# Nanobody substitutions against a bacterial cupin domain-containing protein

Target, a bacterial cupin domain-containing protein: MEDIIHASTIRIERIISKGHSSPDIGWYDQDENEWVMIVDGKATLEFEDGSKRELSTGDYINIPAHLKHKVLWTDPNQITIWLAIFYRY

Starting nanobody, numbered sequentially along the chain: EVQLVESGGGVVQPGGSLRLSCAASGSTFITIFMAWYRQAPGKQRELVALIYSDGVTYSADSVKGRFTISRVNAKDTVYLQMNSLRPEDTALYYCYMLALVDDDFLRYWGQGTLVTVSS

Predicted complex (target, then binder):
Amino acid sequence: MEDIIHASTIRIERIISKGHSSPDIGWYDQDENEWVMIVDGKATLEFEDGSKRELSTGDYINIPAHLKHKVLWTDPNQITIWLAIFYRY
Amino acid sequence: EVQLVESGGGVVQPGGSLRLSCAASGSTFITIFMAWYRQAPGKQRELVALIYSDGVTYSADSVKGRFTISRVNAKDTVYLQMNSLRPEDTALYYCYMLALVDDDFLRYWGQGTLVTVSS
């Protein structure tokens, strides 16, 4: 992961994955809102309530602070490029 | 309001070259990245190349060494130099921009410019 722009209210990360998924135990739970886009590739997010969101090239989702989520799956047959923006209102 | 205008598409023979351009016009904003995507009939849209606001670039493996993304004049205009074109490069090419405007993340797509590579 690599920060692109860092400011007091906004932090941007470039993320590259291939077949990566979150650990079986634990959830991401952060103080910042997270706007995340699939720049290229495919992935599935899972939320604490069991719901899932499938994302492909160009898709995005805004994840409010403290909404527990994980990366359930990323496509093992291609590199998935993410852009994540962490921000506070 | 911001608009993206692509140009430079056309019909070329295999081995030929084209240069696509995409100009952003309108309100002042902070560009996060600009990119070219393409979509051939019956296929999923795919990333071709991108350039971040800090100048870092990425090109898809399928075009690496043949296509180069660049930005000049720091005026939110990007180019895609396409060399050694192949029939499989035939697609509608879309310019994309992610920008920050008044604490909102705004996504802009161009209308697309057609590139046809045929013998």
């Amino acid at each position: 992961m690599e920060d692109i722009i860092h400011a007091s209210t906004i932090r941007i990360e470039r993320i590259i994955s291939k077949g990566h998924s979150s650990p079986d135990i634990g959830w991401y739970d952060q103080d910042e809102n997270e706007w995340v886009m699939i720049v290229d590739g495919k992935a599935t997010l899972e939320f604490e309530d069991g719901s899932k969101r499938e994302l492909s090239t160009g898709d995005y989702i805004n994840i409010p602070a403290h909404l527990k989520h994980k990366v359930l799956w990323t496509d093992p047959n291609q590199i998935t490029i993410w852009l994540a923006i962490f921000y506070r209102y | 309001e911001v608009q993206l205008v692509e140009s430079g598409g056309g019909v070329v023979q295999p081995g030929g070259s084209l240069r696509l351009s995409c100009a952003a016009s309108g309100s002042t904003f902070i560009t996060i990245f600009m990119a070219w995507y393409r979509q051939a009939p019956g296929k999923q849209r795919e990333l071709v190349a991108l350039i971040y606001s800090d100048g870092v670039t990425y090109s898809a493996d399928s075009v690496k060494g043949r296509f180069t993304i660049s930005r000049v004049n720091a005026k939110d205009t990007v180019y895609l130099q396409m060399n050694s074109l192949r029939p499989e490069d035939t697609a509608l090419y879309y310019c994309y921009m992610l920008a920050l405007v008044d604490d909102d993340f705004l996504r802009y797509w161009g209308q697309g410019t057609l590139v046809t590579v045929s013998s």

All structures and outcomes here are computed predictions, and none has been checked at the bench.

## CDR2 and CDR3

The first variant is Y52W/D103H/R107Q. In the starting binder, Y52 lies against target I4 and R14, D103 has no steady partner, and R107 rests on target W35 and Y60. The consequence is stronger predicted binding, so this becomes the parent, the design on which further substitutions are made.

The pose shifts. W52 touches target R14 and L83, Q107 keeps the old contacts, and H103 forms a backbone-to-backbone hydrogen bond with target A7. Binder D104 also gains a hydrogen bond to target H6. Better pairing with the target's N-terminal strand may help, but no single substitution can take the credit.

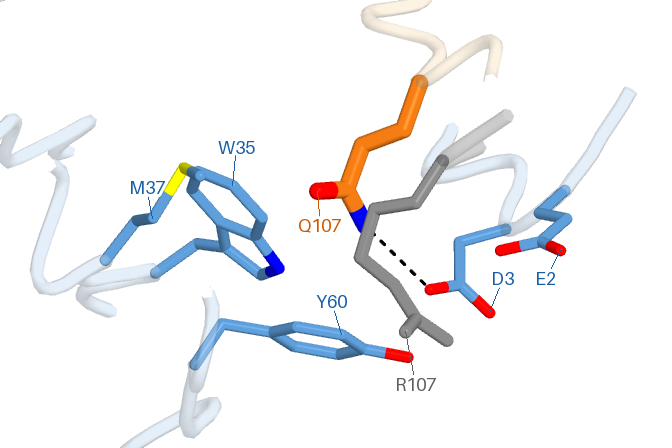
R107Q near target W35 and Y60, with the old side chain gray, the new one orange and target residues blue. Only one of the repeated predictions is pictured each time, with dashes for its possible hydrogen bonds; the text counts only contacts that most of the models share.

Y58I/L106G/Q107K changes binder residues that touch target I79 and I81 (Y58), M1 and I4 (L106), and W35 and Y60 (Q107). It greatly weakens predicted binding, and no reliable pose emerges. Glycine removes a side chain and loosens the backbone, while isoleucine has less reach than tyrosine, so either could contribute.

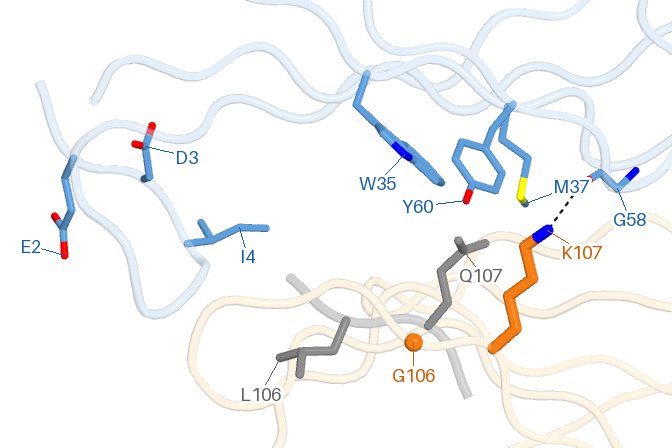
Q107K and L106G near target I4, W35 and Y60.

## The patch around target M37 and W35

In F33W/Y58R/Y96N, the original F33 sits on target M37, V39 and L83, Y58 on I79 and I81, and Y96 on M37. Against the parent, the prediction is far worse, with no trustworthy complex. Tryptophan may crowd the patch, and arginine puts a charge beside target isoleucines.

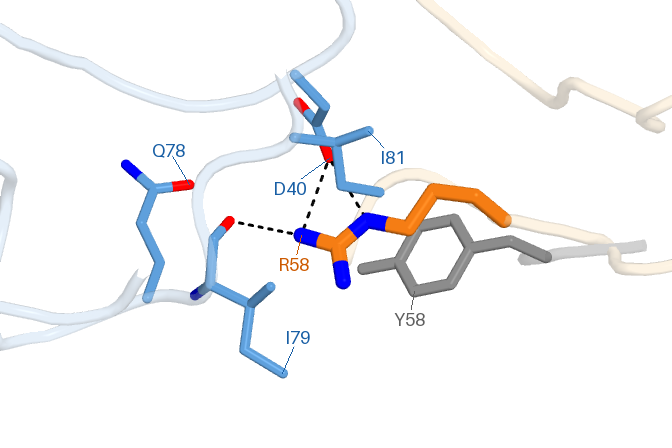
Y58R near target I79 and I81.

I32V/F33Y/L98M alters the binder's contacts with target I12 (I32), with M37, V39 and L83 (F33), and with W35 and L83 (L98). The result is much weaker predicted binding and an uncertain pose. Each substitution is conservative, which suggests a close fit here, perhaps with no room or partner for a hydroxyl at 33.

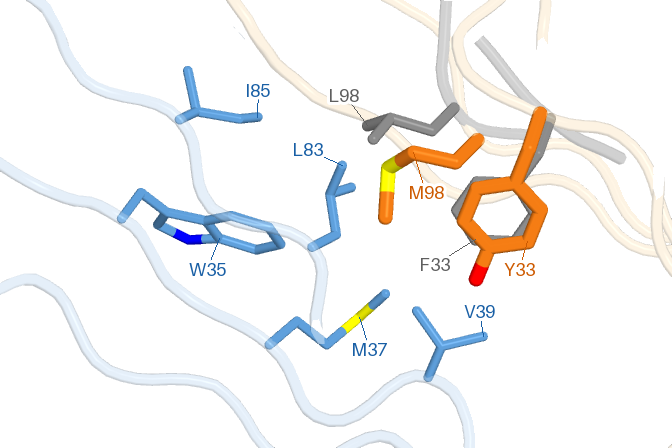
L98M and F33Y near target W35, M37, V39 and L83.

Y96I/F105I replaces two aromatics. Binder Y96 touches target M37, while F105 pairs its backbone with target I5 and nestles among I5, W35, I85 and Y87. The pair sharply weakens modelled binding, leaving no dependable pose. Isoleucine is hydrophobic too, but probably cannot fill the space of the flat ring at 105.

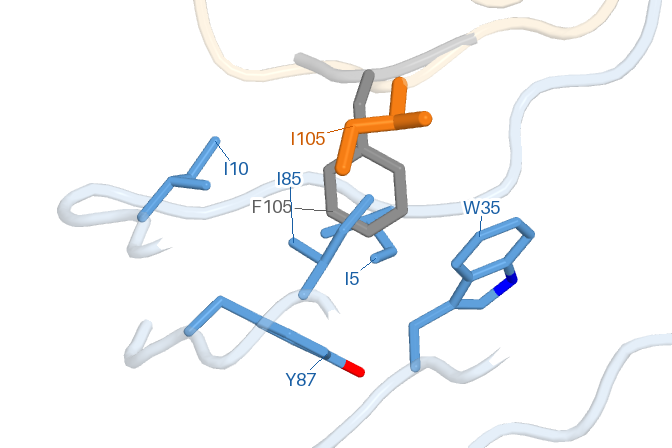
F105I among target I5, I10, W35, I85 and Y87.

D54E/Y96N/Y108L involves binder D54, salt-bridged to target R14, along with Y96 on target M37 and Y108 on target M1. It is predicted to be about equivalent to the parent, which stays. E54 keeps the bridge, N96 only grazes M37, and L108 meets target E2. Binder Q107 and W109 gain backbone hydrogen bonds to target D3 and M1. The ring at 96 seems dispensable, though these gains could mask a cost.

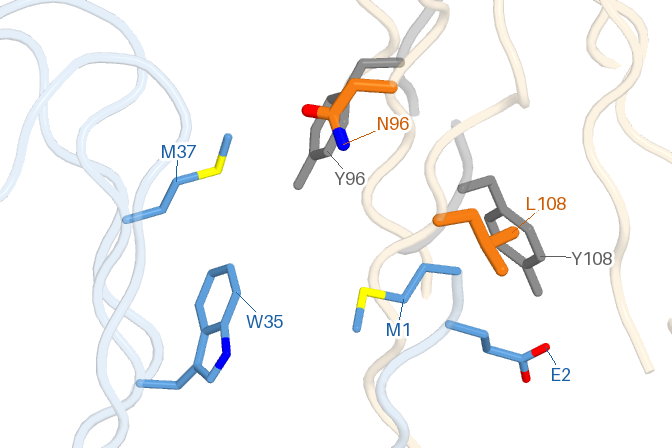
Y108L and Y96N near target M1, E2 and M37.

## CDR3 along the target's N-terminus

Next is A99P/D104Y. Binder A99 has no steady target contact, and D104 hydrogen-bonds to target H6. The consequence is stronger predicted binding, and both substitutions are carried forward.

Y104 gives up that hydrogen bond but lies against target I4 and H6, and binder H103 gains a hydrogen bond to the backbone of target S8. P99 still has no steady partner. Proline restricts the backbone and might hold the loop in a useful shape, but its effect is not isolated.

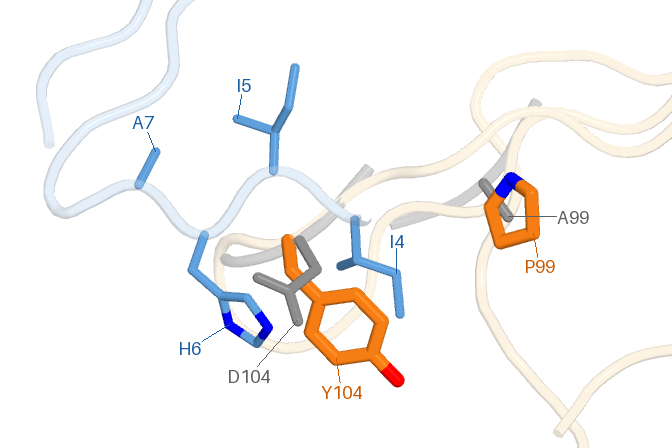
D104Y and A99P with target I4, I5, H6 and A7.

Y104E/L106H replaces that new tyrosine on target I4 and H6, plus the leucine alongside target E2, D3 and I4. It strengthens predicted binding and becomes the parent.

E104 restores a hydrogen bond to target H6, and H106 keeps the leucine's neighbours. Binder I32 and L100 also pick up target I85 and I10, respectively. Histidine may suit the acidic N-terminus better than leucine does, and the tyrosine ring at 104 is apparently not essential.

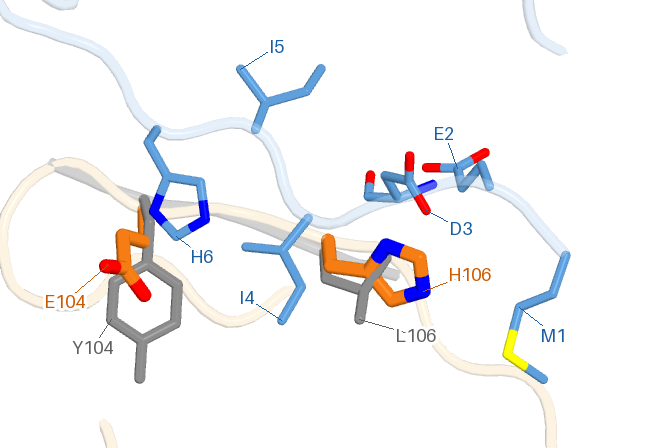
L106H and Y104E near target E2, D3, I4 and H6.

## CDR1, CDR2 and the central patch

I30S/S53G changes two binder residues without steady target contacts. Compared with the parent, the prediction is about the same, and neither is kept. The new residues find no partners either, consistent with positions outside the interface.

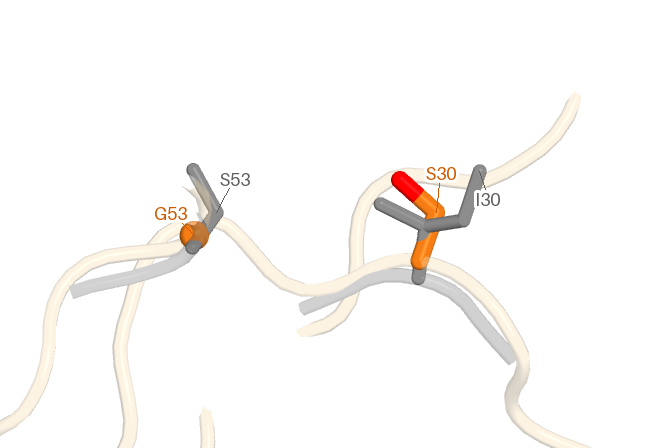
I30S and S53G, with no target residue close enough to draw.

D54E/Y96V/F105Y revisits the binder's salt bridge to target R14, its contact with target M37, and the F105 site, now lined by target I5, I10, W35, I85 and Y87. The consequence is far weaker predicted binding, without a credible pose. An earlier variant accommodated E54 and a smaller residue at 96, so suspicion falls on burying a hydroxyl at 105, although V96 could contribute.

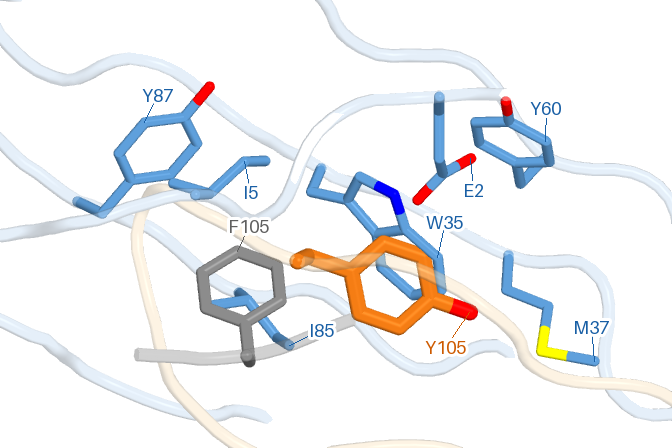
F105Y overlaid on the parent's pose, near target I5, W35, I85 and Y87.

In L50R/L98R, binder L50 only brushes target V39, and L98 leans on target W35. The pair greatly weakens predicted binding, and the binder cannot be placed reliably. Two long, charged side chains facing a largely hydrophobic surface would probably be costly to bury.

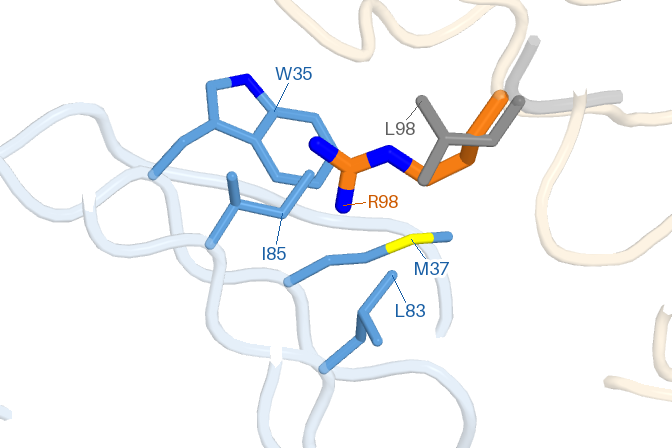
L98R overlaid on the parent's pose, near target W35, M37, L83 and I85.

I30S/T31V changes neighbouring CDR1 residues, neither in steady contact with the target. It is predicted to match the parent, which is retained. S30 and V31 remain off the interface. New contacts elsewhere, binder R45 with the target G58 backbone and E104 with target I4, bring no evident benefit.

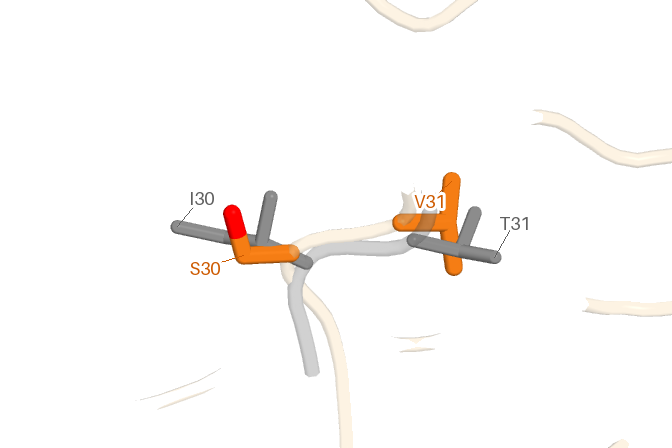
I30S and T31V, with no target residue within drawing range.

I32V/F33E moves along CDR1 to I32, which touches target I12, L83 and I85, and F33, which covers target M37, V39 and L83. The result is much weaker predicted binding and no convincing pose. A carboxylate among those nonpolar side chains is the likelier culprit, though valine also shortens the reach at 32.

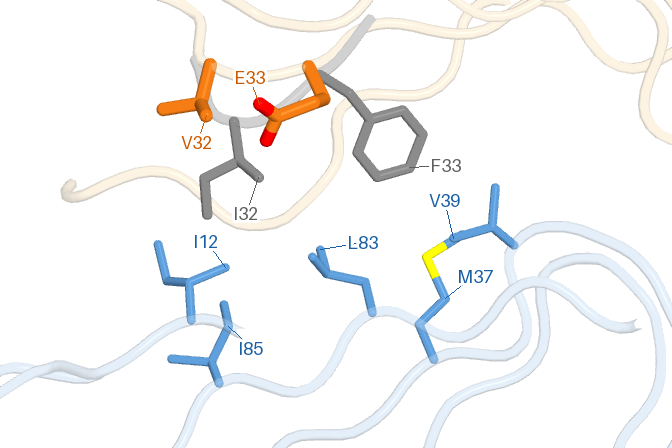
F33E and I32V overlaid on the parent's pose, near target I12, M37, V39 and L83.

I32V/Y96L/L98A trims the binder's I32 on target I12, L83 and I85, Y96 on target M37, and L98 on target W35. It severely weakens modelled binding, and the pose is again unresolved. Shrinking them together plausibly leaves gaps in the hydrophobic centre.

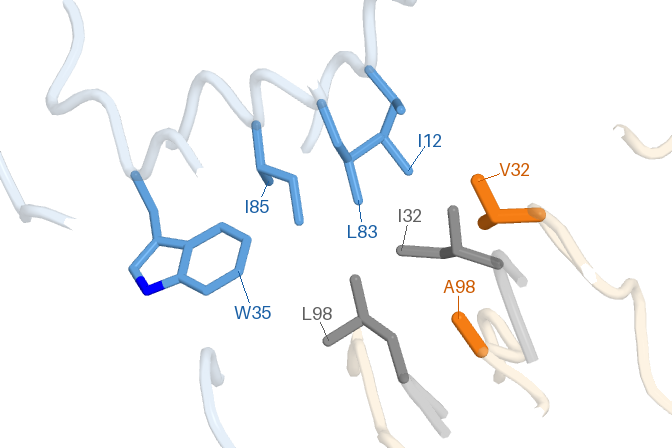
I32V and L98A near target I12, W35, L83 and I85.

## Contacts with target R14, W35 and I12

D54W/Q107Y replaces the binder's salt-bridge partner for target R14 and the glutamine that hydrogen-bonds to target E2 while resting on W35 and Y60. Relative to the parent, the prediction is far worse.

W54 hardly reaches R14. Y107 stays on W35 and Y60 and hydrogen-bonds to Y60 instead of E2, while binder H103 loses its bond to target S8. Losing the charge pair is a likely cause, since the variant that retained it with E54 held level.

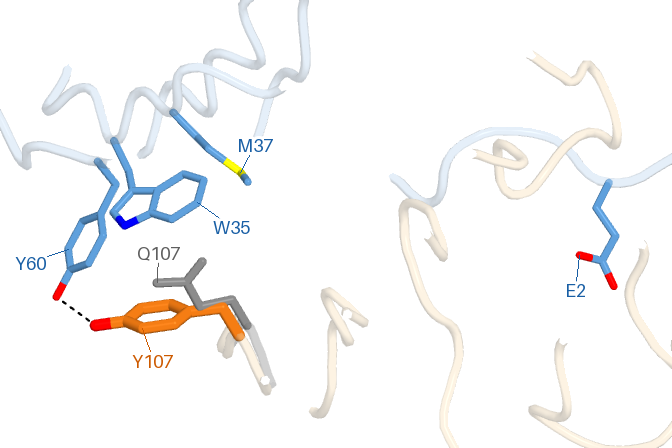
Q107Y near target E2, W35 and Y60.

In I32T/L98A/Y108F, binder I32 starts against target I12, L83 and I85, L98 against target W35, and Y108 only just touching target I4. The consequence is far weaker predicted binding. T32 merely skims I12 and L83, A98 and F108 have no steady partners, and binder F105 loses target I10 and Y87 while gaining L83. The smaller residues at 32 and 98 probably loosen the whole hydrophobic cluster.

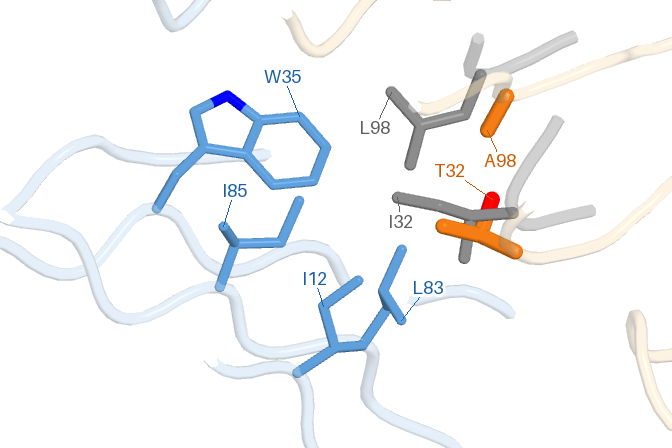
I32T and L98A near target I12, W35, L83 and I85.

Y96L/F105S changes the binder's tyrosine on target M37 and its phenylalanine among target I5, I10, W35, I85 and Y87. It greatly weakens predicted binding.

The pose shifts, L96 only grazes M37, and S105 has no steady contact. Binder H103 and E104 also lose their hydrogen bonds to target A7, S8 and H6. This suggests that F105 anchors the surrounding strand pairing, although every variant at 105 also changes 96.

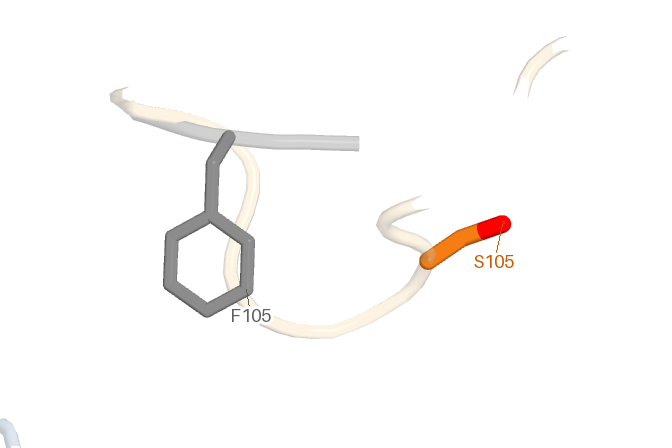
F105S with the old binder overlaid on the new pose, and no target residue close enough to draw.

I32G/Y108R removes the binder side chain that meets target I12, L83 and I85, and replaces the tyrosine brushing target I4. It is predicted to be worse than the parent, which stays.

G32 keeps only faint contact with I12 and L83, and R108 just reaches target M1 and D3. Binder T31 now touches target I12, perhaps compensating in part. Because even glycine costs less here than the I32V combinations do, their other substitutions probably account for much of those losses.

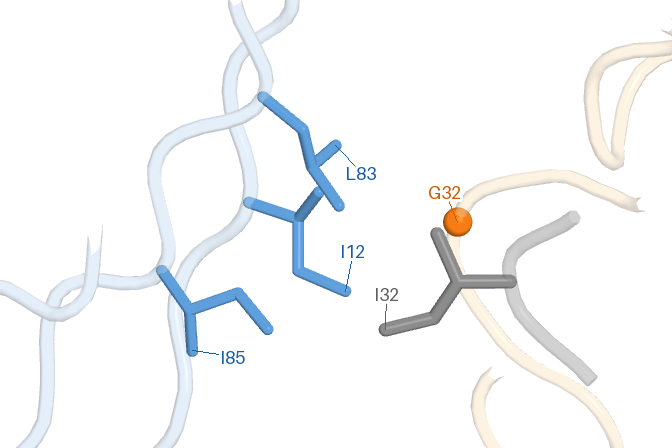
I32G near target I12, L83 and I85.

## What this target wants from a binder

The best design carries Y52W/A99P/D103H/D104E/L106H/R107Q relative to the start. It is predicted to bind far better, with a confidently modelled interface.

Its sequence: EVQLVESGGGVVQPGGSLRLSCAASGSTFITIFMAWYRQAPGKQRELVALIWSDGVTYSADSVKGRFTISRVNAKDTVYLQMNSLRPEDTALYYCYMLPLVDHEFHQYWGQGTLVTVSS

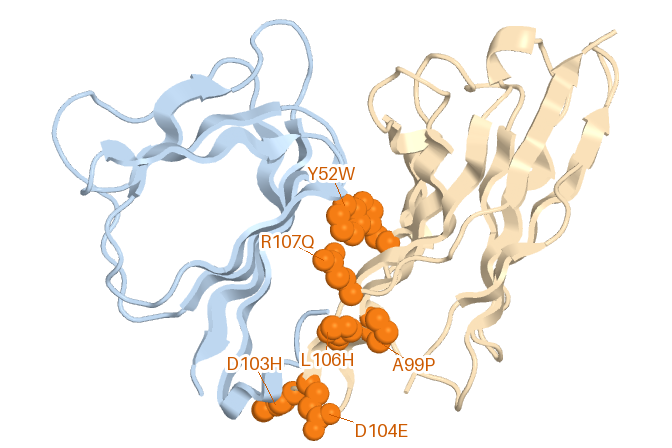
The final complex, with the target pale blue, the binder pale orange and side chains that differ from the start as orange spheres.

The predictions favor a closely fitted hydrophobic centre: binder F105 among target I5, I10, W35, I85 and Y87, F33 over target M37, V39 and L83, and full-sized aliphatic residues at 32 and 98. Binder W52 and Y58 extend this surface to target L83 and I81.

Around it, they favor CDR3 backbone pairing with target I5 and A7, and polar side chains such as binder H103, E104, H106 and Q107 along the target's N-terminus. An acidic residue at binder position 54 suits target R14. Binder positions 30, 31 and 53 look tolerant, and 96 and 108 can change in at least one combination.

They disfavor charges in the hydrophobic centre, shrinking 32 and 98, losing the acid at 54, and replacing either F33 or F105, even with tyrosine. Since substitutions always come in groups, these preferences for individual positions remain inferences.